# Substitutions in an antibody Fv against a Tol-Pal thioesterase

The target is the Tol-Pal system-associated acyl-CoA thioesterase from Hyphomicrobiales.

Target sequence: MSEQTPPHLFSIRVYYEDTDFSGIVYHANYLRFIERARTEMLRDADLHQGEIHAGGKVFFVVARMSIEFLRPARMDDLLAVETRVLKLTAATLELDQRVKKGDEILFTAKVLIAAVSGGRACRIPREVREKLSPPA

Starting antibody Fv: VH: QVQLVQSGAEVKKPGASVKVSCKAFGYTFTDYEVHWVRQAPGQGLEWVGWIDTDDGDTRYAQKFQGRVTMTRDTSISTAYMELSRLRSDDTAVYYCAREDLELLVAAFAYWGQGTMVTVSS VL: DIQMTQSPSSVSASVGDRVTIACQASQSISNELNWYQQRPGKAPQLLIYKASSLLSGVPSRFSGSGSGTDFTLTINSLQPEDFATYYCQQSFPYPFTFGGGTKLEIK

Predicted structure:
């Protein structure tokens, strides 16, 4: 695995509302966990989705996601979501996101984000591109 | 209807410079990068670089670094590529090209007609 | 820089034939591979993007496949207008690089 930059980390505590009757996190909630992590990655880069959206020009949407559910998480587990930028193109941002408990990987996703304006693909704003680009 | 229209053929001597233009029609010029690709006679395609038409930022293939300058004039929706210290192996057709961002990949869906640059002693 | 190797460099074929053109990347590029057709005296035209997606308006006799390092373009039942040169192009990372081309000639 060629890893040039350490991942962004975001902690999530599993609450009862995140679990189904069996006490295991309902699988759809992993998508919410990784969405929060993406939001916090942008926030930590001093990029605020509310301001980008309020500017009225660009939205970031999930264009594709491939996922694997590997092991369960339970009420009160403390999870870490790792987010890595794999590539950044004119209109897209590709991410590797992993949900872990300690060293144990519970869930993985490869996420393709597209920039959209007026219902069409558009260029990622320069500020976003510069702040998320890996160093040369 | 997207269209890229390039300047006419150029004949130059070694050591000179050439500046090729690419005028954009049918879209908002500053919304898309312009790429430059060249093709020597009887040969394949070679990417030269691109320019961000909004802010003027550029990226060049290493082979051309130091000899190529890409600029644009947003008031006339035109991109330029200037290649200096010309050599005979710079003889090629130079194309401007643009992506279709809906494809979500760096694929050149639109091309100019090409500009032949001939460098001969 | 990623080297793109096309084979064969030329093919002679007849109308109606099936032709396969190969493209190999010097390292994995996942599915970041595009195919272009270039007729003599014309600019290249995009046929296939992301290895296997057919651009709107391109005839269904064209198809692309592959991932990683090995890719193919297939033309089923060649038509007279298909005699041209074909190029593959990797689309990530910079610099973008092209294969050397495959010239498809009428037999």

The site centres on two target stretches, Lys87 to Thr92 and Arg120 to Arg129. In the starting design, heavy-chain CDR-H3 lies against both, while aspartates in CDR-H2 pair with target Arg123, Arg126 and Arg129. The light chain meets target Lys87.

Numbering is sequential along each chain. All structures and binding outcomes here are computer predictions, not measurements.

## Heavy-chain p.Glu102Val / light-chain p.Phe92Asp

Together, these substitutions are predicted to weaken binding greatly. In the starting design, heavy-chain Glu102 rests against target Arg120 and Ala121 and hydrogen-bonds to the Ala121 backbone, while light-chain Phe92 lies against target Lys87. Valine cannot make that side-chain bond, and aspartate lacks the aromatic surface. Either loss could matter, but the variant cannot be placed reliably on the target.

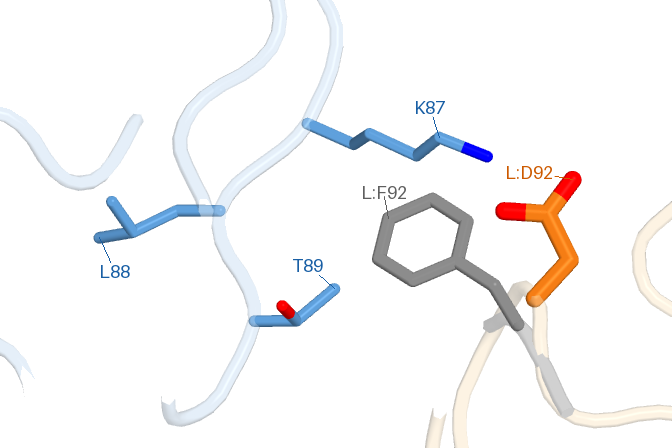
Light-chain p.Phe92Asp is overlaid on the earlier pose, with the old side chain gray, the new one orange, and target Lys87, Leu88 and Thr89 blue. Throughout, dashed lines are the polar contacts of just the one model drawn; a bond that most other predictions lack is treated as absent in the text.

## Heavy-chain p.Glu99Asp/p.Leu101Ile

Predicted binding is sharply reduced by this pair. Heavy-chain Glu99 originally just grazes target Ala90, whereas Leu101 nestles among target Ala91, Ala121, Cys122 and Arg123. Both substitutions preserve chemical character, which suggests a problem of shape, but no dependable binding arrangement emerges to explain it.

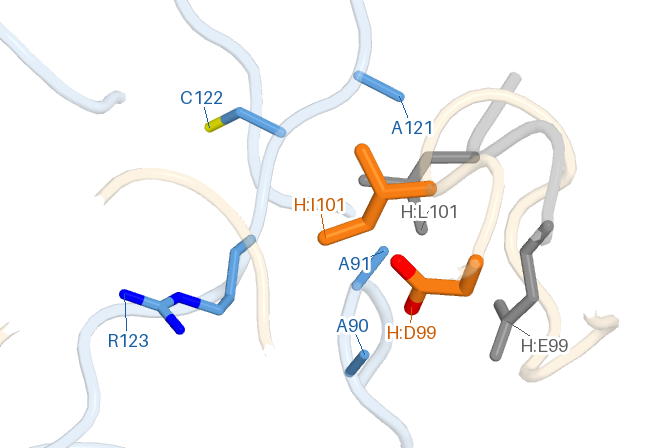
Heavy-chain p.Glu99Asp/p.Leu101Ile is shown with target Ala90, Ala91 and Ala121 to Arg123.

## Heavy-chain p.Ala106Asp

This substitution leaves predicted binding essentially unchanged. Alanine has no persistent target contact, while aspartate touches target Thr89 and hydrogen-bonds to the Ala90 backbone. Heavy-chain Glu33 also gains a salt bridge to target Arg129. The cost of stripping water from a carboxylate may offset these additions. The starting design remains the current lead.

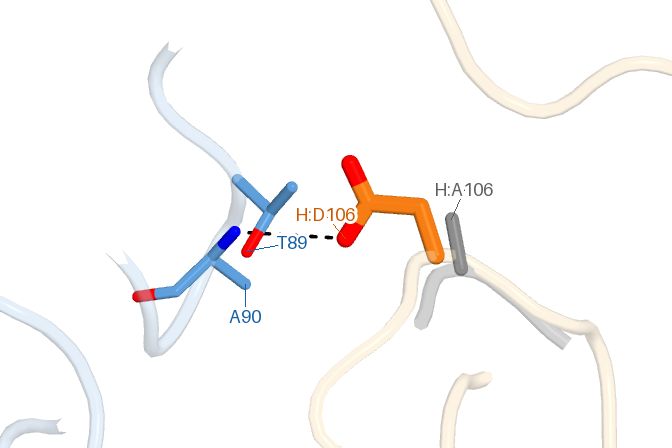
Heavy-chain p.Ala106Asp appears beside target Thr89 and Ala90.

## Light-chain p.Glu32Asp

Shortening this CDR-L1 acid is expected to enhance affinity. Glutamate forms a salt bridge with target Lys87 but also sits near the negatively charged target Glu94. Aspartate, one methylene shorter, keeps the bridge without that close approach, probably easing repulsion. This variant becomes the current lead.

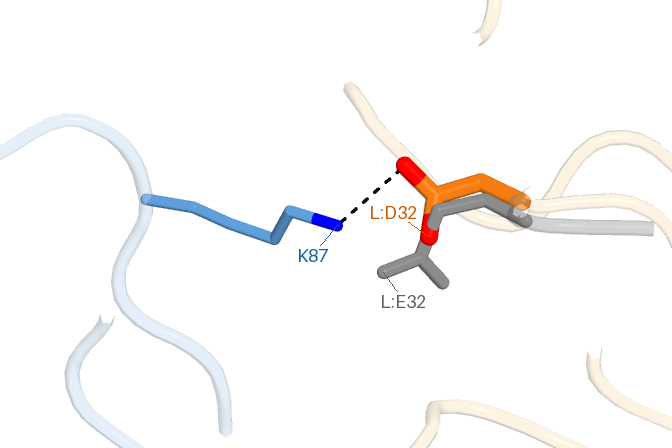
Light-chain p.Glu32Asp is shown with target Lys87.

## Heavy-chain p.Ala106Asp / light-chain p.Phe92Tyr

The modelled interface improves with this combination. Heavy-chain Asp106 again meets target Thr89 and the Ala90 backbone. Light-chain Tyr92 keeps an aromatic ring against target Lys87 and adds a hydrogen bond to the Leu88 backbone, presumably through its hydroxyl. Asp106 made little difference earlier, which hints at a role for tyrosine, but tyrosine is not tested alone. Both substitutions are carried forward.

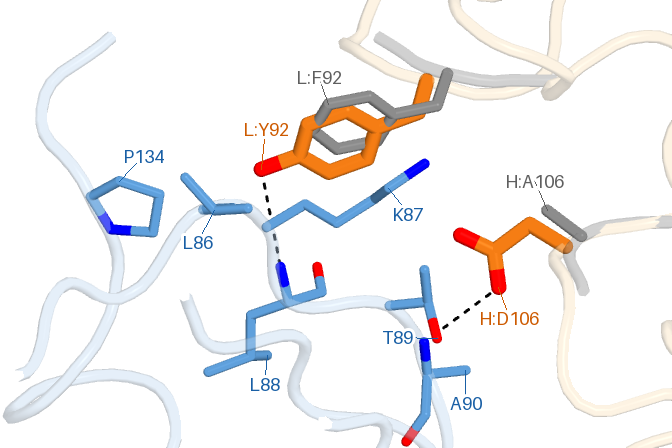
Heavy-chain p.Ala106Asp and light-chain p.Phe92Tyr appear with target Leu86 to Ala90 and Pro134.

## Heavy-chain p.Glu99Leu

Leucine at this CDR-H3 position is predicted to strengthen binding. Like glutamate, it only brushes target Ala90, and heavy-chain Asp52 even loses its salt bridge to target Arg129, so the contacts do not explain the gain. Removing a partly buried charge or steadying the loop might account for it. Leu99 joins the current lead.

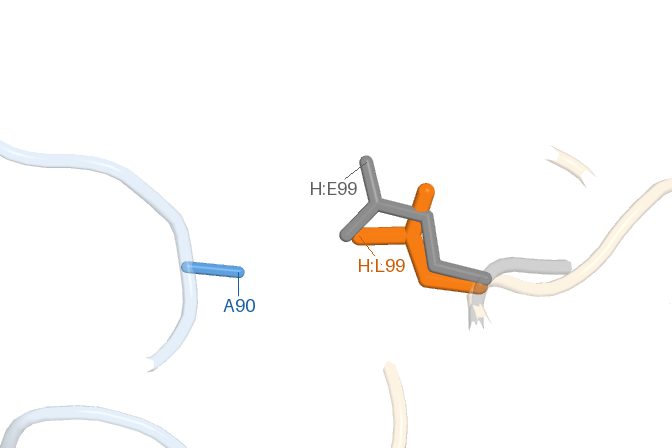
Heavy-chain p.Glu99Leu is drawn near target Ala90.

## Heavy-chain p.Thr30Glu/p.Asp106Arg

This pair is expected to reduce affinity severely. In the current lead, heavy-chain Thr30 bonds to target Arg123 through its own backbone, which glutamate could in principle also do. Heavy-chain Asp106 bonds to the target Ala90 backbone, where a long, positive hydrogen-bond donor such as arginine may fit poorly. The variant has no reliable modelled placement, however, and the two effects cannot be separated.

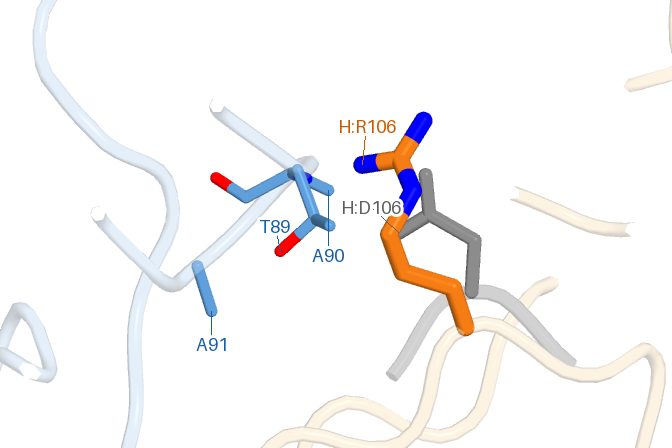
Heavy-chain p.Asp106Arg is overlaid on the earlier pose beside target Thr89, Ala90 and Ala91.

## Light-chain p.Tyr92Lys

With lysine here in CDR-L3, the modelled interface deteriorates. Tyrosine in the current lead lies against target Lys87 and Leu88 and bonds to the Leu88 backbone. Lysine retains only the Lys87 contact. The likely cost is losing the ring and its hydrogen bond, perhaps compounded by bringing two positive residues together.

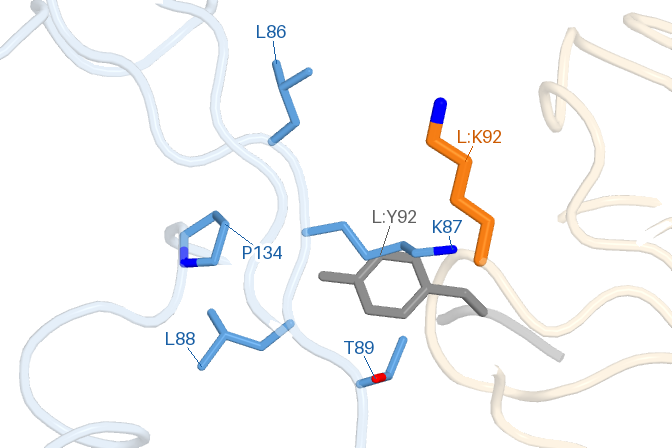
Light-chain p.Tyr92Lys is shown with target Leu86 to Thr89 and Pro134.

## Heavy-chain p.Thr30Asp

Predicted binding stays about the same with aspartate at this CDR-H1 position. The hydrogen bond to target Arg123 persists, as suits a contact made by the antibody's backbone. Heavy-chain Asp52 regains its salt bridge to target Arg129 without evident benefit, and the substitution is not kept.

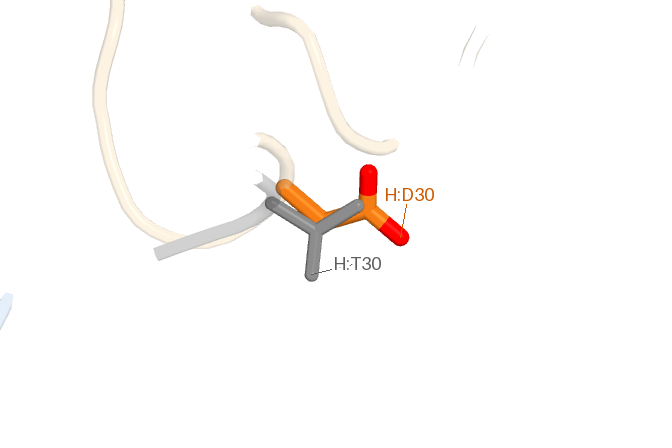
Heavy-chain p.Thr30Asp is shown with no target residue near enough to draw.

## Light-chain p.Pro95Ser

Replacing this proline with serine is predicted to weaken binding. Neither residue consistently touches the target, but nearby light-chain Tyr92 loses its contact with target Lys87 and its bond to the Leu88 backbone. Light-chain Asp32 now leans against target Lys87 but also nears Glu94, and light-chain Tyr94 gains a hydrogen bond to target Arg129. Proline restricts backbone geometry, so it probably holds CDR-L3 in a shape that positions Tyr92.

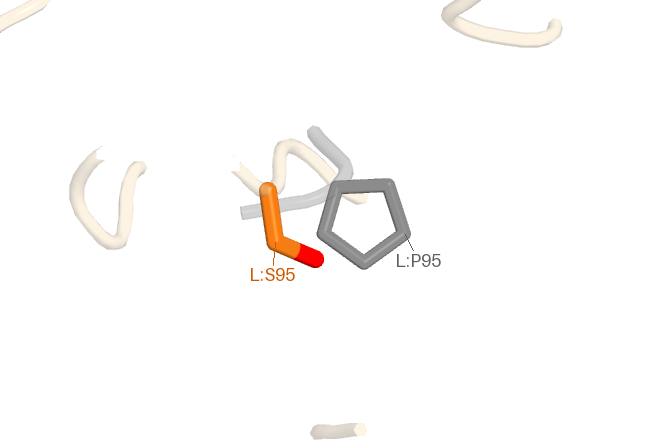
Light-chain p.Pro95Ser appears with no target residue close enough to include.

## Heavy-chain p.Leu101Ile

On its own, this substitution reduces predicted binding. Isoleucine touches the same target residues as leucine (Ala91, Ala121, Cys122 and Arg123), so the contacts offer no explanation. Branching closer to the backbone may spoil the fit. This could also have contributed to the larger loss when it was paired with heavy-chain p.Glu99Asp.

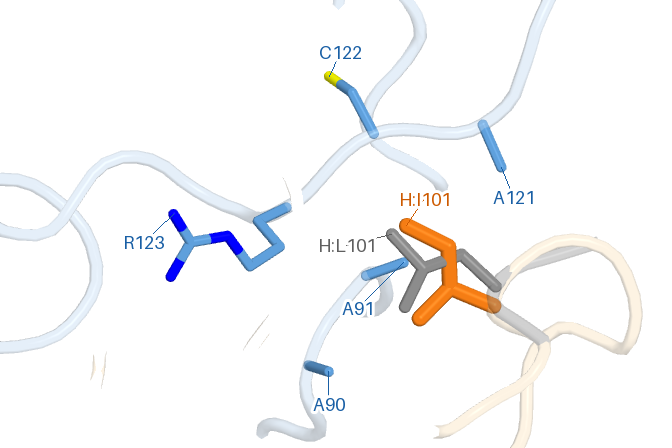
Heavy-chain p.Leu101Ile is drawn among target Ala90, Ala91 and Ala121 to Arg123.

## Heavy-chain p.Asp52Glu

Lengthening this CDR-H2 acid has little effect on expected affinity. Glutamate preserves the salt bridge to target Arg123 and also rests against that residue. Arginine's flexible side chain may accommodate either length. The current lead keeps aspartate.

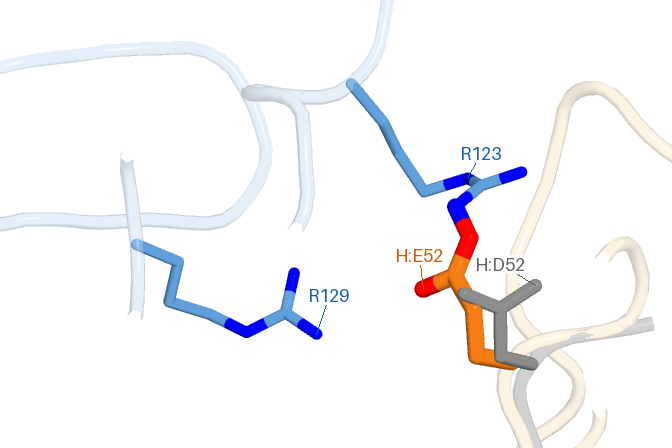
Heavy-chain p.Asp52Glu is shown with target Arg123 and Arg129.

## Heavy-chain p.Leu104Ile

The modelled interface deteriorates when isoleucine takes this position. Both side chains touch target Thr92, but heavy-chain Glu102 loses its close packing with target Ala121. The altered branching may nudge CDR-H3, disturbing a neighbour while preserving its own contact.

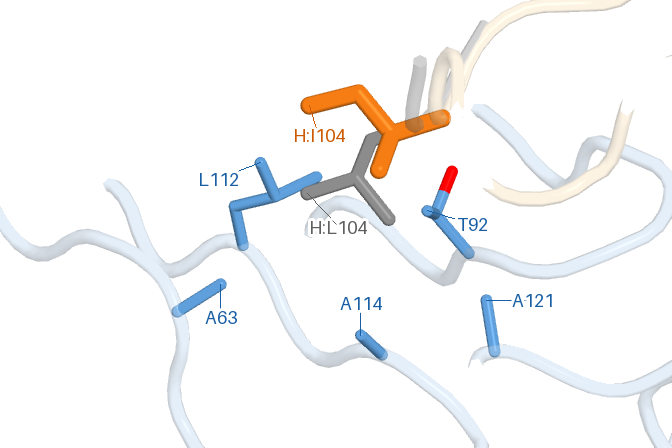
Heavy-chain p.Leu104Ile appears with target Ala63, Thr92, Leu112, Ala114 and Ala121.

## Heavy-chain p.Asp52Asn/p.Asp57Asn

Predicted binding is roughly unchanged when both acids become amides. Heavy-chain Asn52 replaces the salt bridge to target Arg123 with a hydrogen bond. Heavy-chain Asn57 stays against target Arg126, losing both the salt bridge to it and a like-charge approach to target Glu130. Lost attraction and relieved repulsion may balance. Neither substitution is kept.

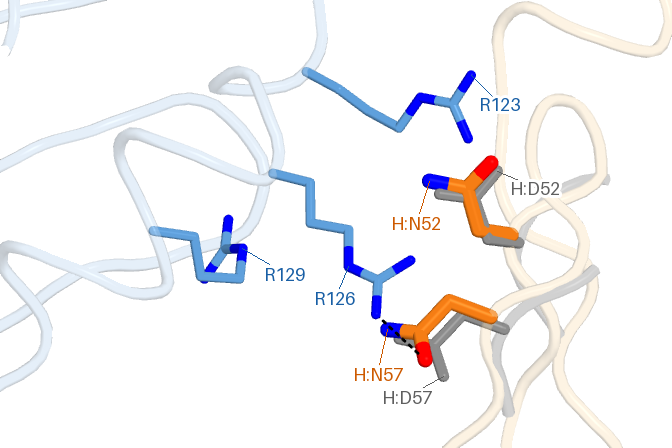
Heavy-chain p.Asp52Asn/p.Asp57Asn is shown with target Arg123, Arg126 and Arg129.

## The final design

The best design carries heavy-chain p.Glu99Leu/p.Ala106Asp and light-chain p.Glu32Asp/p.Phe92Tyr. It is predicted to bind far more strongly than the starting design, and its interface is modelled with confidence.

Final sequence: VH: QVQLVQSGAEVKKPGASVKVSCKAFGYTFTDYEVHWVRQAPGQGLEWVGWIDTDDGDTRYAQKFQGRVTMTRDTSISTAYMELSRLRSDDTAVYYCARLDLELLVDAFAYWGQGTMVTVSS VL: DIQMTQSPSSVSASVGDRVTIACQASQSISNDLNWYQQRPGKAPQLLIYKASSLLSGVPSRFSGSGSGTDFTLTINSLQPEDFATYYCQQSYPYPFTFGGGTKLEIK

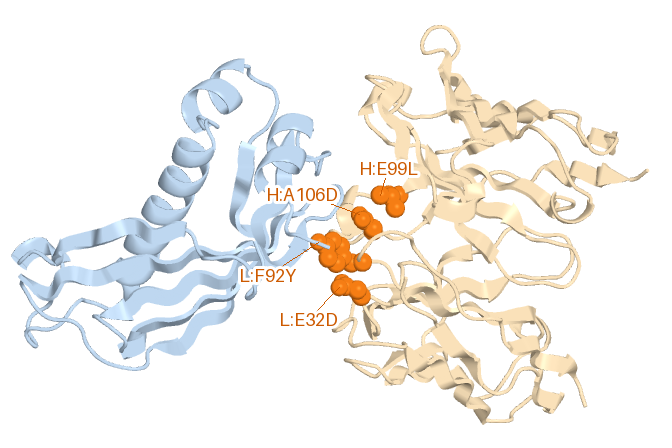
The final complex shows the target in pale blue and the Fv in pale orange, with side chains that differ from the start as orange spheres.

## What this target wants from a binder

At the centre, the predictions favor leucine at heavy-chain 101 and 104, against the target's Ala91, Thr92 and Ala121 to Arg123. They also prefer leucine to glutamate at heavy-chain 99. Heavy-chain Glu102 and Asp106 bond to the backbones of target loops, although neither has a demonstrated benefit alone.

Around target Lys87, the predictions favor a short acid at light-chain 32 and an aromatic residue at 92, with tyrosine able to reach the target Leu88 backbone and light-chain Pro95 apparently supporting it. The arginine-facing edge is more tolerant, accepting aspartate at heavy-chain 30, glutamate at 52, or asparagines at 52 and 57 together.

The models argue against isoleucine at heavy-chain 101 or 104, lysine at light-chain 92 and serine at light-chain 95. They also disfavor pairing heavy-chain Val102 with light-chain Asp92, or heavy-chain Glu30 with Arg106. Although the site is rich in positive charge, predicted affinity seems to depend more on side-chain fit and loop shape than on extra salt bridges.